# Editing a minibinder against a bacterial acyl-CoA thioesterase

The target is a bacterial acyl-CoA thioesterase: MPYEFHTQRRIEFCDTDMAGVVHFSRFFIFMETAEHEFLRSLGTSVAAQLDGMQLGWPRLAVSCEYLSPAKFEDVLDIHLRVTRKGTKSLTYKFEISTGGRPVACGQVSAACCICHPAKGFQAIPIPSFIMDQIEEAPAAI

The starting binder is: GSLEARALYTFMTLNAEDYGPELVQQLADEAERLKKYGEENDLEMTVTYEVKDGKATLTVARKVDDPDLQEAVAKLMD

Here is the predicted structure of the unmutated complex.
Amino acid sequence: MPYEFHTQRRIEFCDTDMAGVVHFSRFFIFMETAEHEFLRSLGTSVAAQLDGMQLGWPRLAVSCEYLSPAKFEDVLDIHLRVTRKGTKSLTYKFEISTGGRPVACGQVSAACCICHPAKGFQAIPIPSFIMDQIEEAPAAI
Amino acid sequence: GSLEARALYTFMTLNAEDYGPELVQQLADEAERLKKYGEENDLEMTVTYEVKDGKATLTVARKVDDPDLQEAVAKLMD
């Protein structure tokens, strides 16, 4: 779907810290990899180029609310939705659960930038070859 | 890790009742680690940690010199 994606991830020992519980920072990796999988499912990539210049997606804002702990061997169900399609930015919402139990709710906003060799990142309007592949999720009914 | 520090604005909120005091302390320790990371790398970062109403919240805001990115962050925070 152009506005949502579902994936799963088993918690491995390397994801955990104390007593087999997932360390809080690992959820940002889970959300980022789900974003990469979403874009691949649409036939594009976070590593796309525009006119020979590398596109980048620096994170404007990230958030995660940790509702209950996840442990080694849990299988996370990760639901990504595109909640905002801006001129120069995308916002994704993530709902993460295991066996139907809510684990985390996260959000990532990223700007579309070109990587300029001398100036660093410059924000640009999202190119049409990406913009045309993505839609905002319908409002919940 | 340092992945939280790569965004311009990071919010992490943990329900203290479901995680217990040891895991809540892990979030506090992360706040201190991020403060040290910013200082050691000369990053303009504001790290706040607050426990209120049964929730532990870690906020990281990072200043950047790019006006377009600064404006975009301000609009997202409103």

All structures and binding outcomes here are computed rather than measured.

## Step 1: V73L

Q: Is V73L predicted to help or hurt binding?

A: It hurts. Binder V73, in helix 2, rests against target L60. With leucine, the binder has no reliably modelled position, perhaps because the larger side chain crowds this spot. The starting binder remains the best design so far.

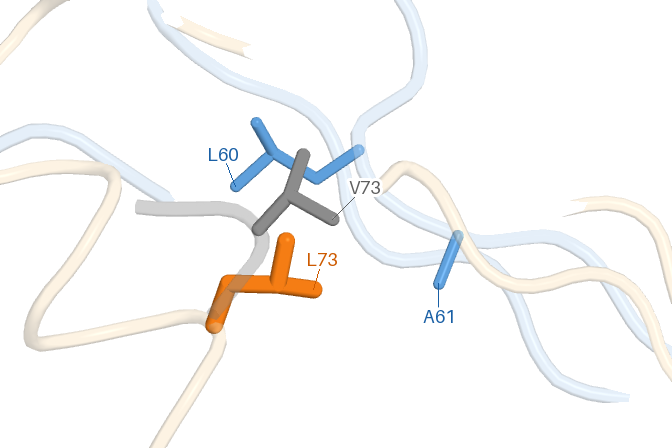
V73L near target L60 and A61, with the old side chain gray, the new one orange and target residues blue. Dashes in these pictures mark polar contacts in a single prediction; a bond that most other predictions lack is treated as absent in the text.

## Step 2: R6A and T10D

Q: How is predicted binding affected by R6A and T10D?

A: It isn't, really. Binder loop residue 6 gives up a marginal contact with target R59. In strand 1, T10 touches target F28 and V62, whereas the charged aspartate only grazes V62. The binder shifts, and neither edit is kept.

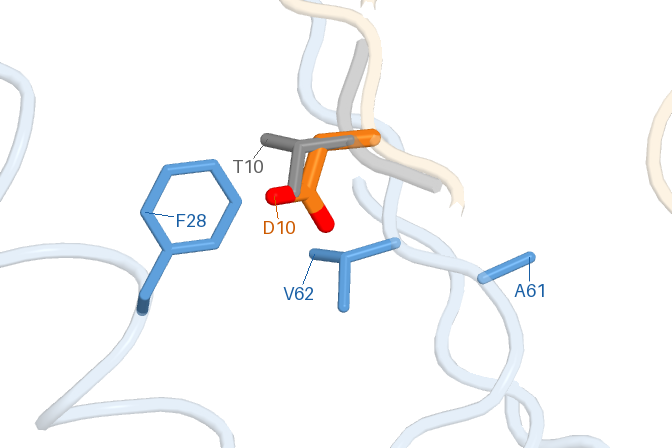
T10D with target F28, A61 and V62.

## Step 3: L3D and E30Y

Q: Would you expect L3D with E30Y to bind more tightly or more loosely than the best design so far?

A: Neither; predicted binding is similar. Binder loop residue 3 has no stable contact either way. The helix 1 tyrosine reaches target H23 and S25, but the binder shifts and trades strand contacts, possibly offsetting that gain. Neither edit is kept.

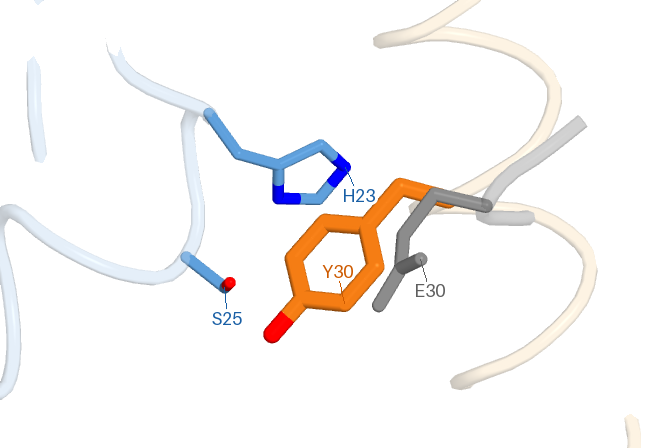
E30Y with target H23 and S25.

## Step 4: L8R and V73L

Q: What do you predict L8R and V73L do to target engagement?

A: Probably weaken it. Binder L8, in a loop, and V73 both touch the nonpolar target L60, and the variant finds no dependable placement. A charge may suit this patch poorly, but V73L alone could explain the loss.

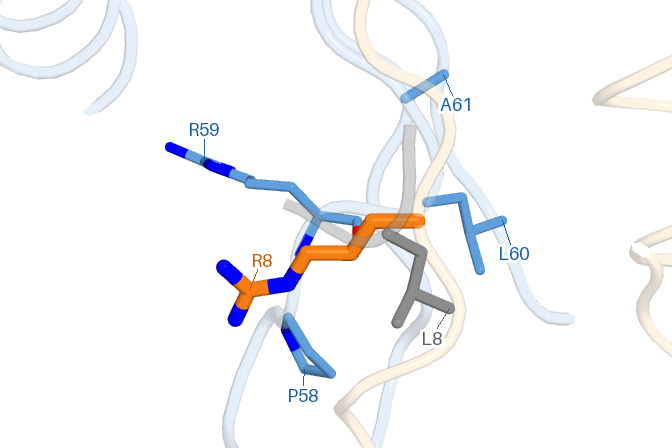
L8R with target P58, R59, L60 and A61.

## Step 5: Y19I and V73L

Q: Do Y19I and V73L help or hurt?

A: They hurt predicted binding. Binder loop residue Y19 nestles among target F24, Y66, S68 and P69 and hydrogen-bonds to the S68 backbone. Isoleucine lacks both ring and hydroxyl. The variant's placement is uncertain, though V73L again obscures the other edit's effect.

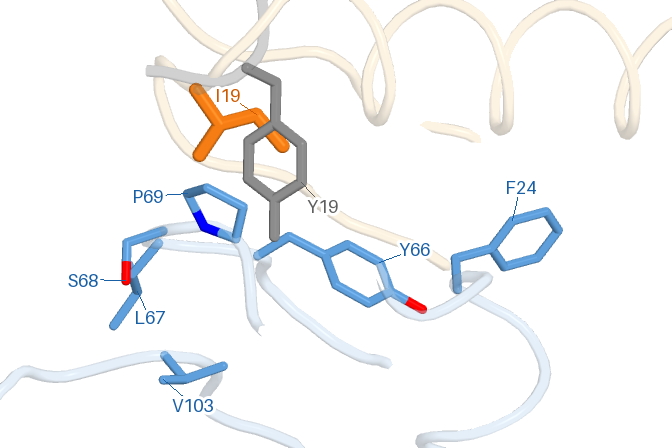
Y19I with target F24, Y66, S68 and P69.

## Step 6: A7I and A72V

Q: How do A7I and A72V affect modelled binding?

A: Hardly at all. In the binder's loop, I7 keeps alanine's contact with target V62 and adds R59. In helix 2, V72 touches target L60 as alanine does. The extra bulk brings no clear benefit and is not kept.

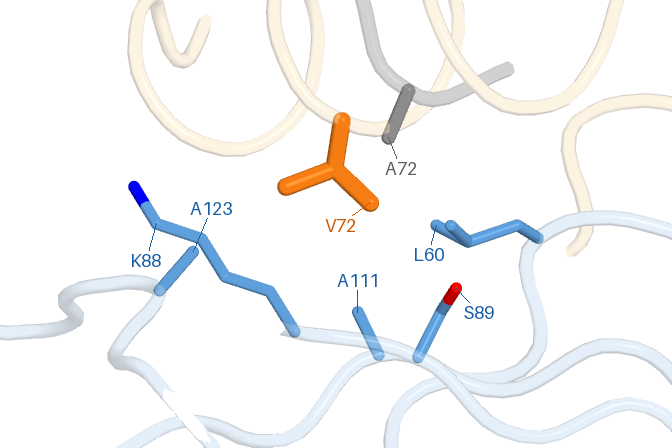
A72V with target L60, K88 and S89.

## Step 7: A7Y and Y19V

Q: Should A7Y with Y19V bind more tightly or more loosely?

A: More loosely, by prediction. No reliable bound arrangement emerges. Tyrosine at binder position 7 may crowd target V62, or valine at 19 may underfill the site by target F24 and Y66; this pair cannot tell us which.

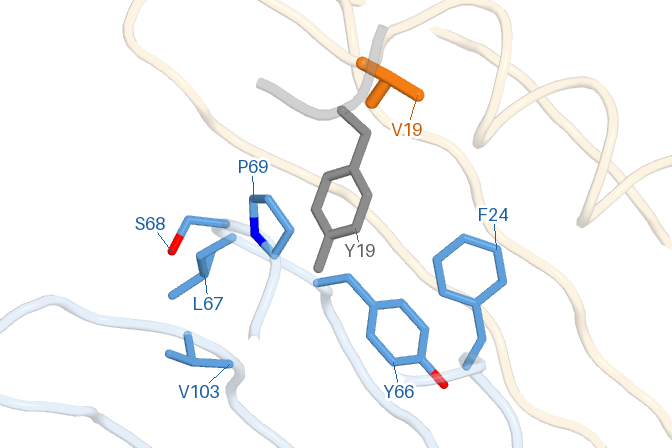
Y19V laid onto the earlier design's pose, near target F24, Y66 and P69.

## Step 8: Y9E

Q: What is the predicted consequence of Y9E for engagement?

A: Probably no change. Binder Y9, in strand 1, forms backbone hydrogen bonds with target L60 and V62, while glutamate holds no lasting contact. The binder shifts, and its A56 and L58 pair with target Y66 and C64, which may compensate. The edit is not kept.

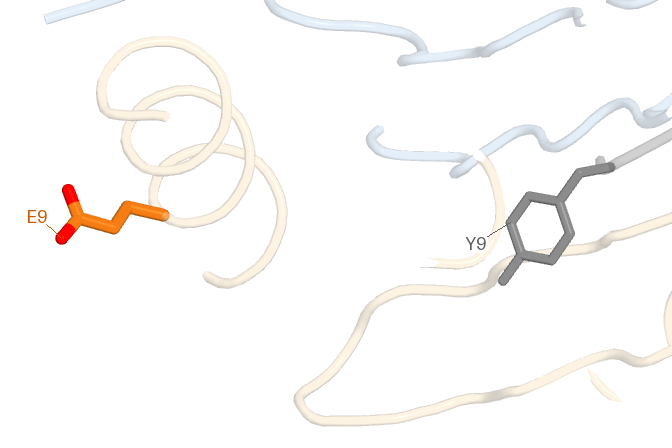
Y9E, with the old binder laid onto the new pose and no target residue close enough to draw.

## Step 9: D18A and L76F

Q: Are D18A and L76F expected to help or hurt?

A: They help. In helix 2, binder L76 touches target L60 and S109. Phenylalanine instead lies across target A61, V62, S63, Q107 and V108, with a backbone hydrogen bond to Q107. Binder loop residue 18 only skims the target either way. The broad ring seems the likelier cause, though neither edit is tested alone. Both carry forward.

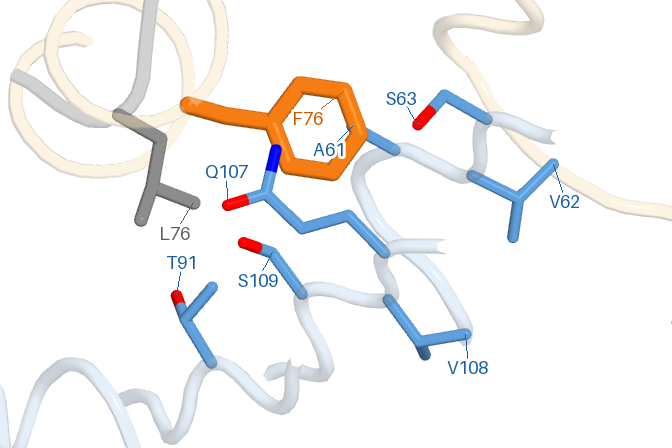
L76F near target A61, V62 and Q107, with the old binder laid onto the new pose.

## Step 10: L23H

Q: How is computed binding affected by L23H?

A: Positively. In helix 1, binder L23 now leans on target M18. Histidine instead touches target V21 and hydrogen-bonds to D17. Its polar ring plausibly serves both a nonpolar neighbour and an acidic one, as leucine cannot. L23H joins the best design so far.

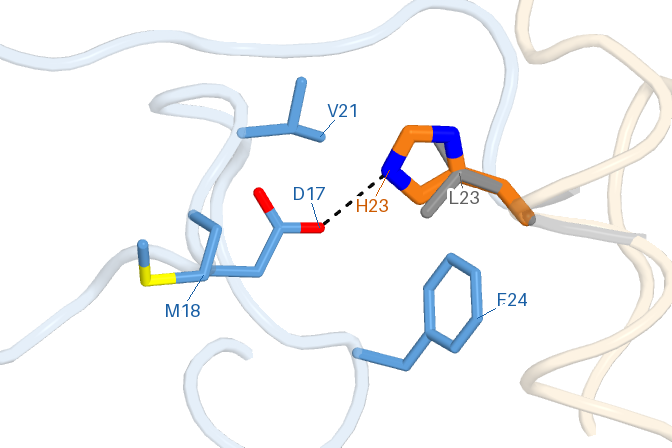
L23H with target D17, M18, V21 and F24.

## Step 11: T10Y

Q: Could you tell me whether T10Y should tighten or loosen binding?

A: It is predicted to loosen it. Binder T10 sits against target V62, which tyrosine only brushes, and binder A7 loses V62 too. The ring may be too bulky here, since the smaller aspartate in step 2 also loosens this contact without a net cost.

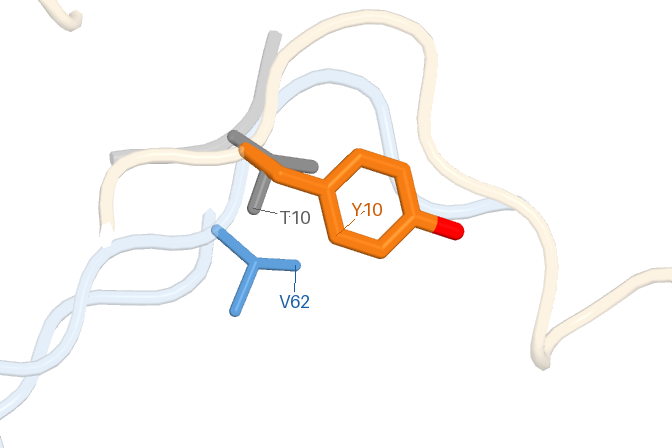
T10Y with target V62.

## Step 12: E4L and M12G

Q: What do you predict for engagement with E4L and M12G?

A: Probably weaker engagement. Binder M12, in strand 1, lies against the aromatic target residues F24, F28 and Y66. Glycine removes that side chain and tends to destabilize strands. This may outweigh the contact that binder loop residue L4 makes with target F28, though the edits are not separated.

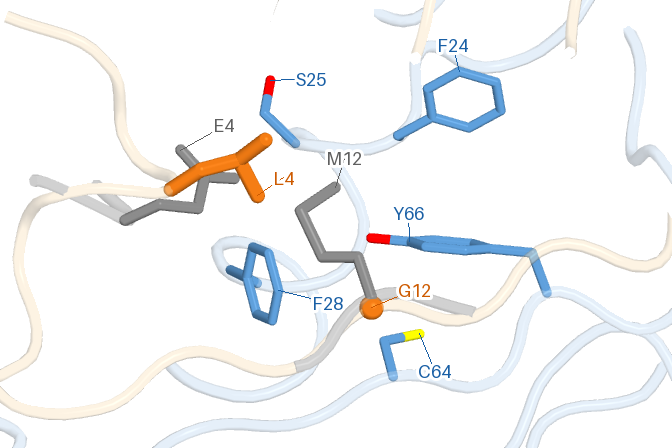
M12G and E4L with target F24, F28 and Y66.

## Step 13: Y19F

Q: Does Y19F help or hurt?

A: It hurts predicted binding. The ring still meets target F24, Y66, S68 and P69, but the hydrogen bond to the S68 backbone disappears, as does one from binder N15 to target L67. Only a hydroxyl is removed, suggesting that it helps anchor this loop.

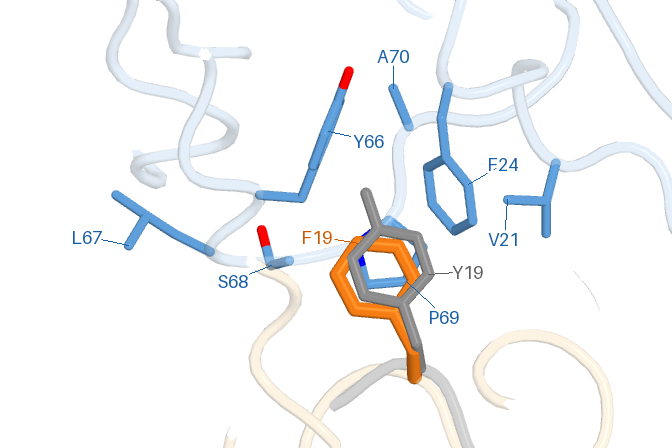
Y19F with target F24, Y66, L67, S68 and P69.

## Step 14: F76I

Q: How does F76I affect predicted binding?

A: It doesn't, really. Isoleucine leaves phenylalanine's broad patch for target L60 and S89, while binder L8 gains a backbone hydrogen bond with target R59. A different nonpolar side chain can apparently find a comparable fit. F76 stays.

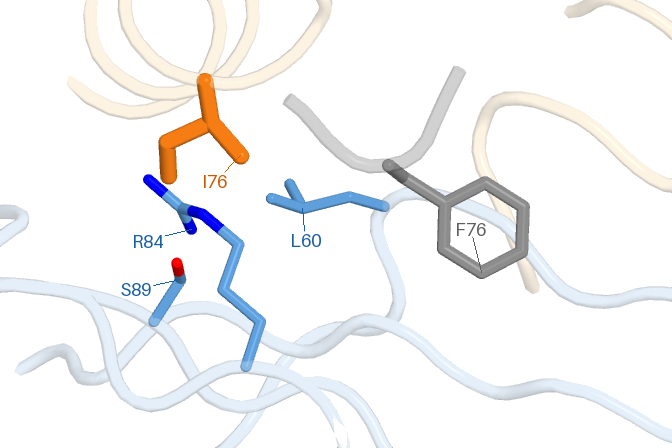
F76I near target L60, R84 and S89, with the old binder laid onto the new pose.

## Step 15: D68E and K75R

Q: Would D68E with K75R bind more tightly or more loosely?

A: Neither; it is modelled to bind about as well. Both helix 2 edits preserve charge. Binder residue 68 keeps its salt bridge with target K88, and residue 75 still touches target R84, though arginine brings like charges close. Neither edit is kept.

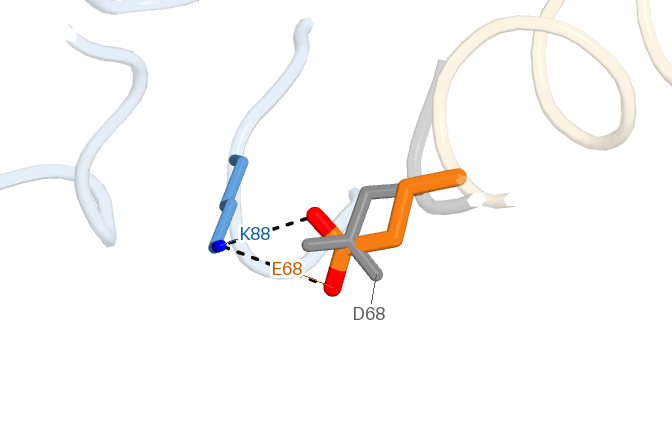
D68E with target K88.

## Step 16: F11K

Q: Can you predict the consequence of F11K for engagement?

A: Probably stronger engagement. This binder strand 1 position keeps its backbone hydrogen bonds with target V62 and C64 but loses contact with S63. Elsewhere, binder H23 reaches target F24, and binder L69 reaches target A123. Lysine's own contacts do not explain the gain. F11K carries forward.

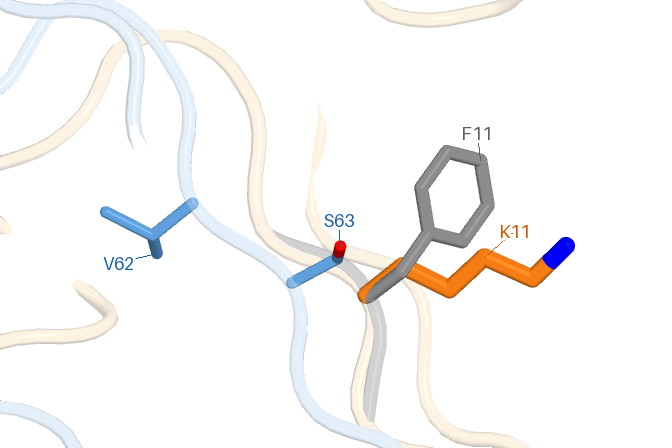
F11K with target V62 and S63.

## Step 17: Q26E

Q: Is Q26E predicted to help or hurt?

A: Neither. Binder Q26, in helix 1, hydrogen-bonds to target D17. Glutamate loses that bond and places two negative charges close together, so the contacts do not explain why it is tolerated. Q26 stays.

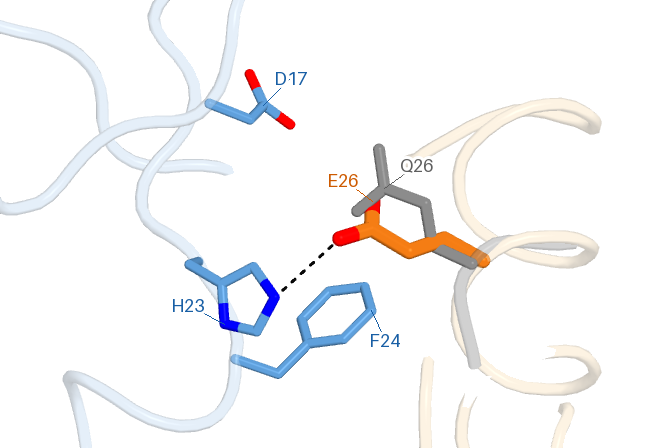
Q26E with target D17, H23 and F24.

## What this target wants

The best design overall carries F11K, D18A, L23H and L76F: GSLEARALYTKMTLNAEAYGPEHVQQLADEAERLKKYGEENDLEMTVTYEVKDGKATLTVARKVDDPDLQEAVAKFMD

It is predicted to bind far better than the start, with a confidently modelled interface.

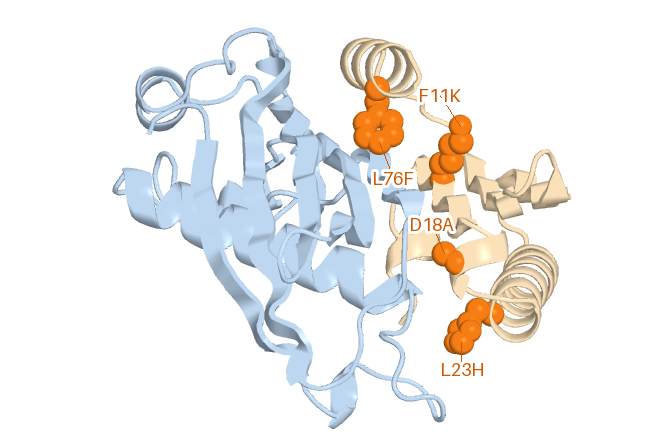
The final complex, with the target pale blue, the binder pale orange and side chains that differ from the start as orange spheres.

The predictions favor a binder strand, residues 9 to 15, whose backbone pairs with target L60, V62, C64 and Y66. Along it, they prefer threonine to tyrosine at 10 and lysine to phenylalanine at 11, while the nonpolar M12 and L14 cover target F24 and Y66.

Beyond the strand, they favor tyrosine at binder position 19, hydroxyl included, and histidine at 23, within hydrogen-bonding reach of target D17. Alongside A18, either phenylalanine or isoleucine serves at binder position 76, and either acidic residue at 68 pairs with target K88.

They disfavor leucine at binder position 73, tyrosine at 10 and loss of the hydroxyl at 19. Glycine at 12 also looks unfavorable, though that evidence comes from paired edits.